The target is the BREX-3 system P-loop-containing protein BrxF: MVNLDDLIRVSRDNHYKLLTLVGDNPAKVDEITAYLEDKDWEVYDVEENVLDLIEDIPEGKIYLRIGDKIKKWVNTLGDRIVLTNTSILCSPELDKITPLGAFKYLMRGSREAVLFLDARIRDNKAIYSRPGRDDYCEMDLSEVISEQIDNVIIGGDD

The starting binder is a nanobody, numbered sequentially along its chain: QVQLVESGGGLVQSGDSLRLSCTASGRSIKRLDLGWYRQAPGKRRELVADITMLFRRTYADSVKGRFTISRDNTKDTVYLQMNSLKPEDTAVYYCNAESLATKEEYWGKGTQVTVSS

Structure prediction before any mutation:
């Protein structure tokens, strides 16, 4: 079991400040999100925001524009953000940019994020979906601080 | 809670067309992946077509070129246009919706399509 505040401190000292919490645990996502929101972190639903960013882009051109759209959007945000519902970024329509590809290089300096990734960890990679599906992707975790979400606890209230 | 209601089924002759509709209530379909499945007597339920929230369409090989799936998010409705119907298309057709975010899955009660020779 690993304390969330400790993970955030470690992530803050990393070059890429994208604390990546991996796993399918909606109750834990809600608990962590509520805790961080109470600490003035800004919560963003990535699925909702991506659908808004691409609303006016022709279907066949989304993959060309989505990376720049995300970068511009993130640059309008604060320094402490929570990114939920990120799996849409594994879609082939978005050129399989992936949640890590979309956000990692933007989370440096004073900007930091907690990202939820509905995947499983194997060999220091996050594995989304299953082989043969068109949304299957593997994401390298070597440059971010990551943890299985089931192992994360919120602090010293006991 | 999402409720799915199919309509448009019926009895038709080989070569005819039908259009199935499935209307959702309870929430917007904008953030749902949608699909049509069918089940003939004695067979397993099989995917006919699906359409994601990003409008990616997939078809079973047996219907490719004859069936077209579409969605109208403003009406919370998914459609299956079925052209050049064959007796082999006879089945109960089910509407399906799935949330990527919550993994909740919803099914309609189905509509019968019968194609006579």
């Amino acid at each position: 079991m690993v304390n969330l505040d400790d993970l955030i401190r470690v992530s803050r000292d990393n070059h890429y400040k994208l604390l990546t919490l991996v796993g399918d645990n909606p109750a834990k996502v809600d608990e962590i999100t509520a805790y961080l929101e109470d600490k003035d972190w800004e919560v963003y639903d990535v699925e909702e925001n991506v659908l808004d960013l691409i609303e006016d882009i022709p279907e066949g051109k989304i993959y060309l524009r989505i990376g720049d759209k995300i970068k511009k959007w993130v640059n309008t945000l604060g320094d402490r953000i929570v990114l939920t519902n990120t799996s849409i970024l594994c879609s082939p329509e978005l050129d399989k940019i992936t949640p890590l590809g979309a956000f990692k290089y933007l989370m440096r300096g004073s900007r930091e994020a907690v990202l939820f990734l509905d995947a499983r960890i194997r060999d220091n990679k996050a594995i989304y979906s299953r082989p043969g599906r068109d949304d299957y992707c593997e994401m390298d975790l070597s440059e971010v601080i990551s943890e299985q979400i089931d192992n994360v606890i919120i602090g010293g209230d006991d | 809670q999402v409720q799915l209601v199919e309509s448009g089924g019926g009895l038709v002759q080989s070569g005819d067309s039908l259009r199935l509709s499935c209307t959702a209530s309870g929430r917007s379909i904008k953030r749902l992946d949608l699909g049509w499945y069918r089940q003939a007597p004695g067979k397993r339920r099989e995917l006919v077509a699906d359409i994601t929230m990003l409008f990616r369409r997939t078809y079973a090989d047996s219907v490719k070129g004859r069936f077209t799936i579409s969605r109208d998010n403003t009406k919370d409705t998914v459609y299956l246009q079925m052209n050049s119907l064959k007796p082999e298309d006879t089945a109960v057709y089910y509407c399906n919706a799935e949330s990527l975010a919550t993994k909740e899955e919803y099914w309609g009660k189905g509509t019968q399509v019968t194609v006579s020779s």

All structures and binding effects described here are computed predictions rather than measurements.

## Design 1: R31->K/R57->Y

One would expect the R31->K/R57->Y variant to bind BrxF far more weakly than the starting nanobody, our initial working design. Binder R31, in CDR1, forms salt bridges with target D45 and E47 and rests against E47 and E48, while R57 in CDR2 only grazes target E59. The variant has no reliable pose, and the pairing hides which mutation is responsible.

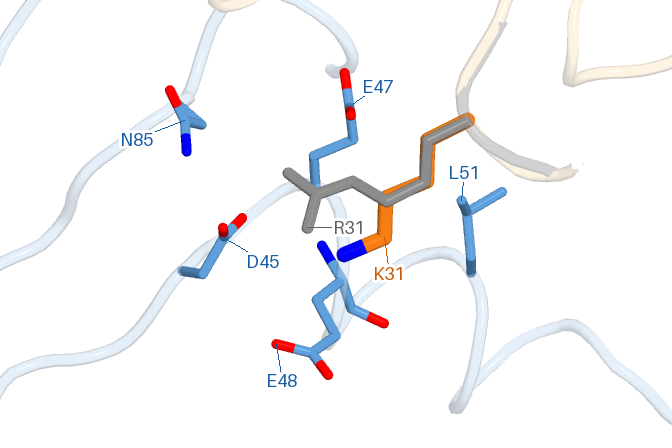
R31->K near target D45, E47 and E48, with the variant overlaid on the earlier pose, the old side chain gray, the new one orange and target residues blue. Here and below, any dashes link polar atoms that lie close in one sampled model; the text counts only contacts that most of the models share.

## Design 2: R31->L/L100->M

The R31->L/L100->M variant loses much of its predicted affinity. Leucine cannot replace R31's salt bridges, and methionine alters the CDR3 side chain that lies against target S87 and I88. Either could contribute, and the model cannot place this binder with confidence.

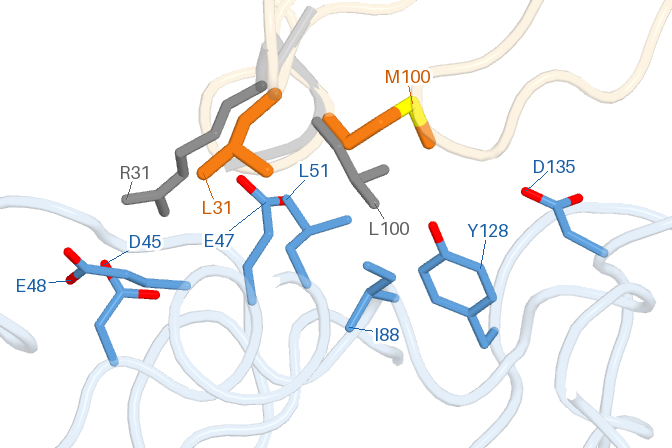
R31->L/L100->M overlaid on the earlier pose, near target D45, E47, E48 and I88.

## Design 3: R31->K

Set against the working design, R31->K alone shows far inferior predicted binding. Although lysine keeps the positive charge, no convincing pose emerges. Arginine's reach and broad guanidinium group probably let it engage target D45 and E47 together in a way lysine's amine cannot.

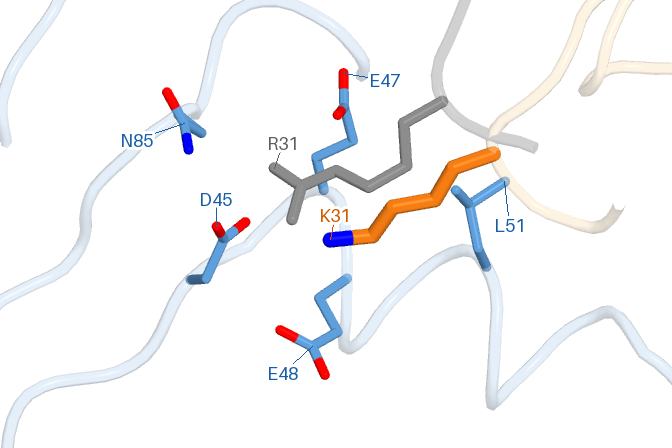
R31->K beside target D45, E47 and E48.

## Design 4: R31->L/L100->I

When R31->L/L100->I is modeled, the complex is greatly destabilized. Isoleucine keeps binder position 100 hydrophobic, yet the pose is again uncertain. Removing R31 from its acidic partners is the likelier cause, though isoleucine's own effect is not isolated.

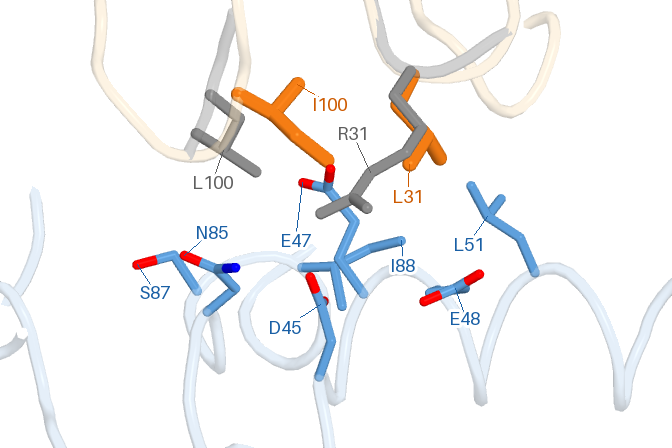
R31->L/L100->I overlaid on the earlier pose, near target D45, E47, S87 and I88.

## Design 5: R31->Y/L54->Q

R31->Y/L54->Q produces far looser predicted binding than the working design. Tyrosine offers no charge to target D45 and E47, and glutamine puts a polar group where CDR2's L54 nestles against target I88, E93 and L94. With no dependable pose, the two effects cannot be separated.

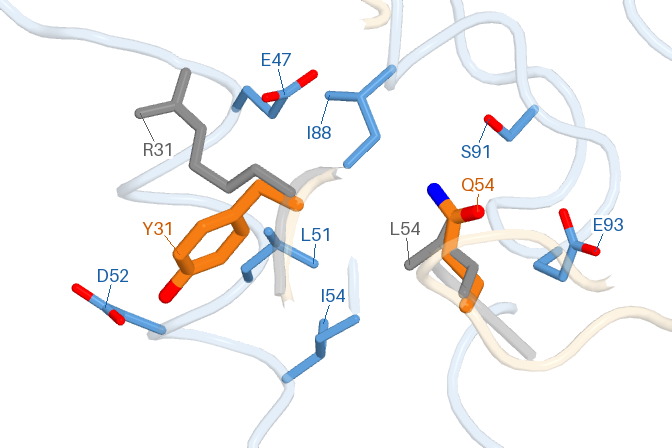
R31->Y/L54->Q overlaid on the earlier pose, near target E47, L51, I88 and E93.

## Design 6: A101->D

As a variant of the working design, A101->D is predicted to be a weaker binder. The CDR3 alanine sits against target N85, whereas aspartate finds no lasting partner. Binder K30 gains a salt bridge with target E48, but binder K103 loses its bridges to target D24 and D118. A negative charge near this acidic surface may shift CDR3.

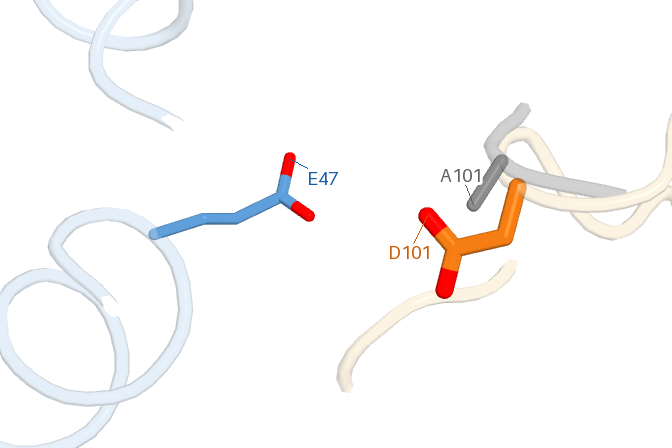
A101->D near target E47, with the old binder overlaid on the new pose.

## Design 7: R57->G

One would expect R57->G to bind far more weakly than the working design. Binder R57 only brushes target E59, so its contacts do not explain why the pose becomes unreliable. Lost positive charge or a more flexible CDR2 backbone might be involved.

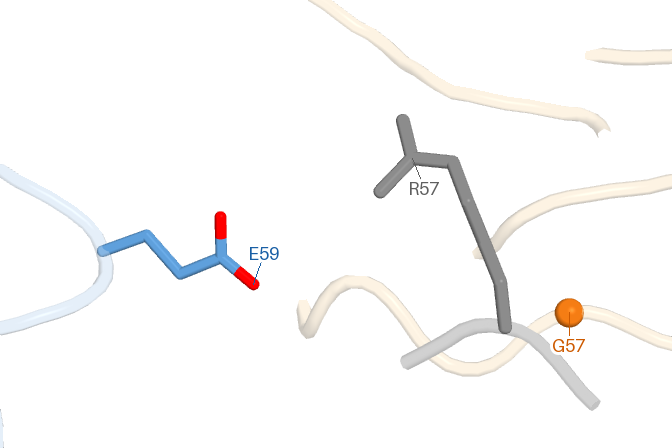
R57->G near target E59.

## Design 8: R31->G/F55->L

The R31->G/F55->L variant loses predicted affinity. In CDR2, leucine leans on target E59 as phenylalanine does. Glycine gives up R31's salt bridges and only skims target E47 and L51, which plausibly explains the decline. The setback is milder than with the other R31 replacements, for reasons the contacts leave unclear.

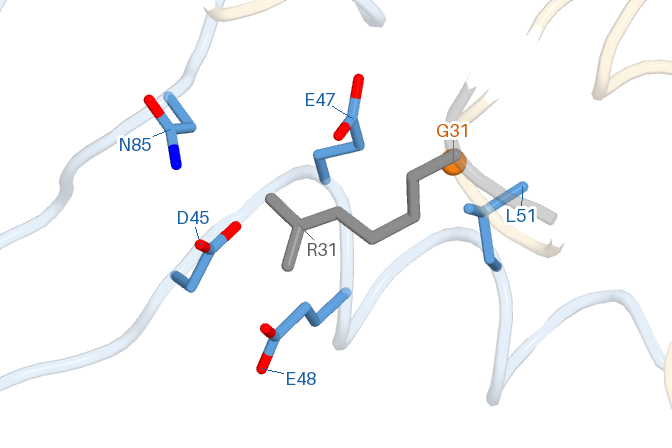
R31->G near target D45, E47, E48 and L51.

## Design 9: A101->W

Set against the working design, A101->W shows inferior predicted binding. Tryptophan still meets target N85, but binder K103 again loses its salt bridges to target D24 and D118. Since aspartate does the same, the shared problem may be that larger side chains displace CDR3. The starting nanobody remains the working design.

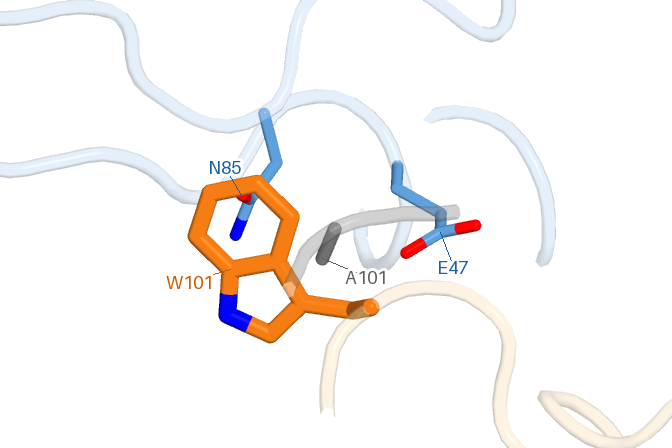
A101->W beside target E47 and N85.

## Design 10: K30->R/T52->N

When K30->R/T52->N is modeled, the complex is stabilized. In CDR1, K30 lies against target L51 and pairs with D52. Arginine keeps both contacts and adds a salt bridge to E48 on the same target helix. In CDR2, asparagine grazes target E93 just as threonine does. The added bridge is a plausible cause, although neither mutation is tested alone. Both enter the working design.

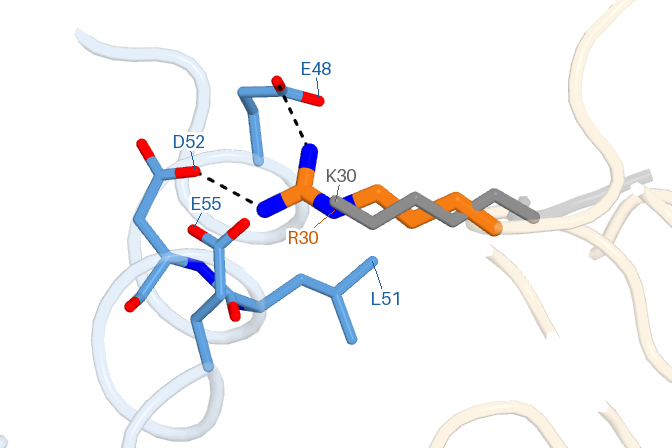
K30->R beside target E48, L51, D52 and E55.

## Design 11: F55->V/A101->Y

F55->V/A101->Y produces far looser predicted binding than the updated working design. Binder F55 now rests on target E59 and I62, which valine may be too short to reach. Tyrosine adds bulk where binder A101 lightly touches target E47 and N85. No trustworthy pose remains to show which matters more.

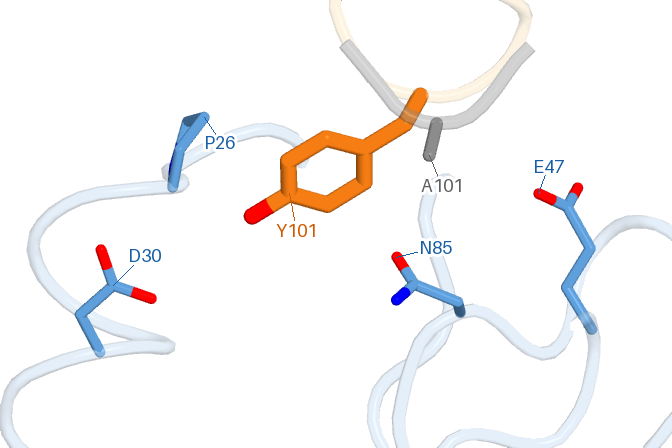
A101->Y near target P26, D30, E47 and N85.

## Design 12: F55->Y/E98->W

As a variant of the working design, F55->Y/E98->W is predicted to be a stronger binder. Tyrosine preserves the ring's contacts with target E59 and I62. In CDR3, E98 has no stable partner, whereas tryptophan lies against target R130, a pairing that suits a broad aromatic face.

Salt bridges also appear between binder D33 and target R130, and between binder D50 and target R133. Engaging this basic loop may explain the gain, but neither mutation can be credited alone. Both are carried forward.

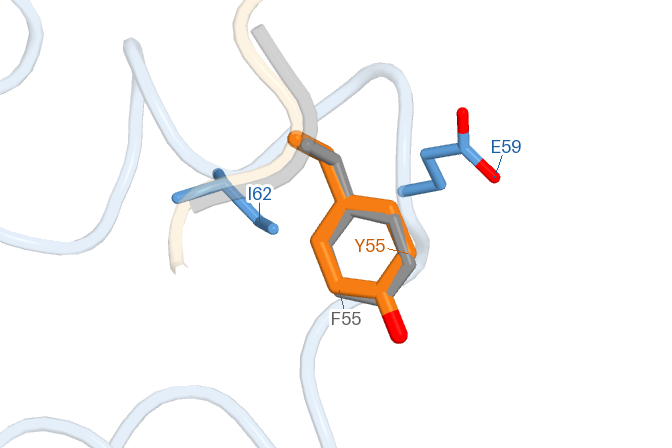
F55->Y beside target E59 and I62.

## Design 13: R56->N/R57->N

One would expect R56->N/R57->N to bind more weakly than the working design. Binder R56 rests on target P92 and E93, forms a salt bridge with D134 and makes a backbone hydrogen bond with Y63. Asparagine touches only E93, to which it hydrogen-bonds.

Binder R57, which now pairs with target E59, gives way to an asparagine with no steady contact, and binder L54 slips off target I54. Short, neutral side chains appear to serve this acidic region less well.

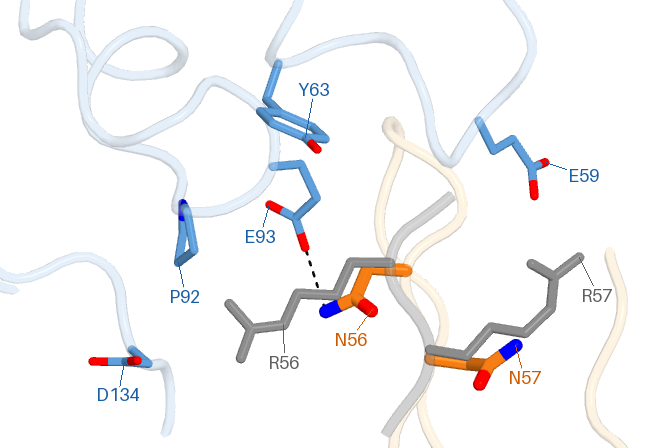
R56->N/R57->N near target E59, Y63, P92, E93 and D134.

## Design 14: L32->F

The L32->F variant gains predicted affinity. Neither side chain at this CDR1 position touches the target consistently, so contacts do not explain the result. Phenylalanine may support the loop carrying R30 and R31 from within the binder. The mutation joins the working design.

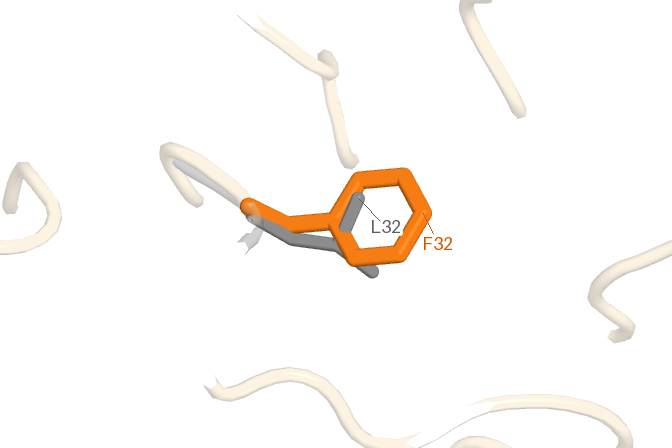
L32->F, with no target residue close enough to be drawn.

## Design 15: R30->L

Set against the working design, R30->L shows inferior predicted binding. Binder R30 now bridges to target D52 and E55 while lying against L51. Leucine loses the bridges and scarcely reaches L51, suggesting that the position needs both length and charge. R30 stays.

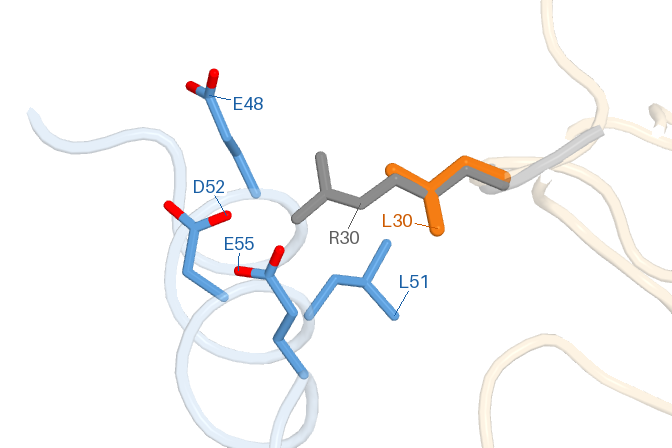
R30->L near target E48, L51, D52 and E55.

## Design 16: N52->R

When N52->R is modeled, the complex is about as stable as before. Binder N52 now hydrogen-bonds to target E93. Arginine trades this for a salt bridge with target D135 and contact with R133, bringing like charges close together.

Elsewhere, binder R30 and R56 gain backbone hydrogen bonds with target L51 and E93, respectively, and binder R31 gains contact with target E48. However, binder L54 and Y55 lose touch with target I54 and I62. Gains and losses seem to cancel, and N52 stays.

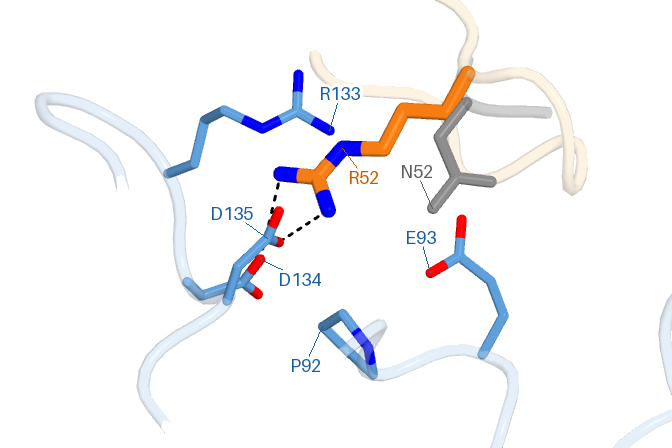
N52->R near target E93, R133, D134 and D135.

## What the predictions favor

Design 14 is the best overall, carrying K30->R/L32->F/T52->N/F55->Y/E98->W. It has a confidently modeled interface and is predicted to bind far better than the starting nanobody.

Its sequence is: QVQLVESGGGLVQSGDSLRLSCTASGRSIRRFDLGWYRQAPGKRRELVADINMLYRRTYADSVKGRFTISRDNTKDTVYLQMNSLKPEDTAVYYCNAWSLATKEEYWGKGTQVTVSS

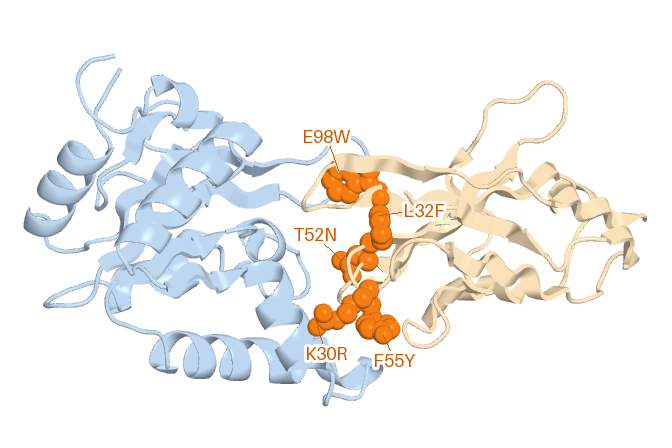
The whole final complex, with the target pale blue, the binder pale orange and side chains that differ from the start as orange spheres.

The predictions favor long, positive side chains against BrxF's acidic surface. Binder R31 pairs with target D45 and E47, R30 with D52 and E55, R57 with E59, and K103 with D24 and D118. The target's basic loop takes different partners: binder D33 and W98 at R130, and binder D50 at R133.

Hydrophobic and aromatic side chains complete the modeled interface. Binder M53 covers target E47 and L51, L54 meets I54, I88 and L94, Y55 rests on I54, E59 and I62, and L100 sits against S87 and I88. Binder N52 and R56 engage target E93, while phenylalanine is favored at binder position 32 without steady target contact.

In the binder, the predictions argue against replacing R31, even with lysine, removing the positive charge at position 30, stripping the arginines from CDR2, or enlarging A101.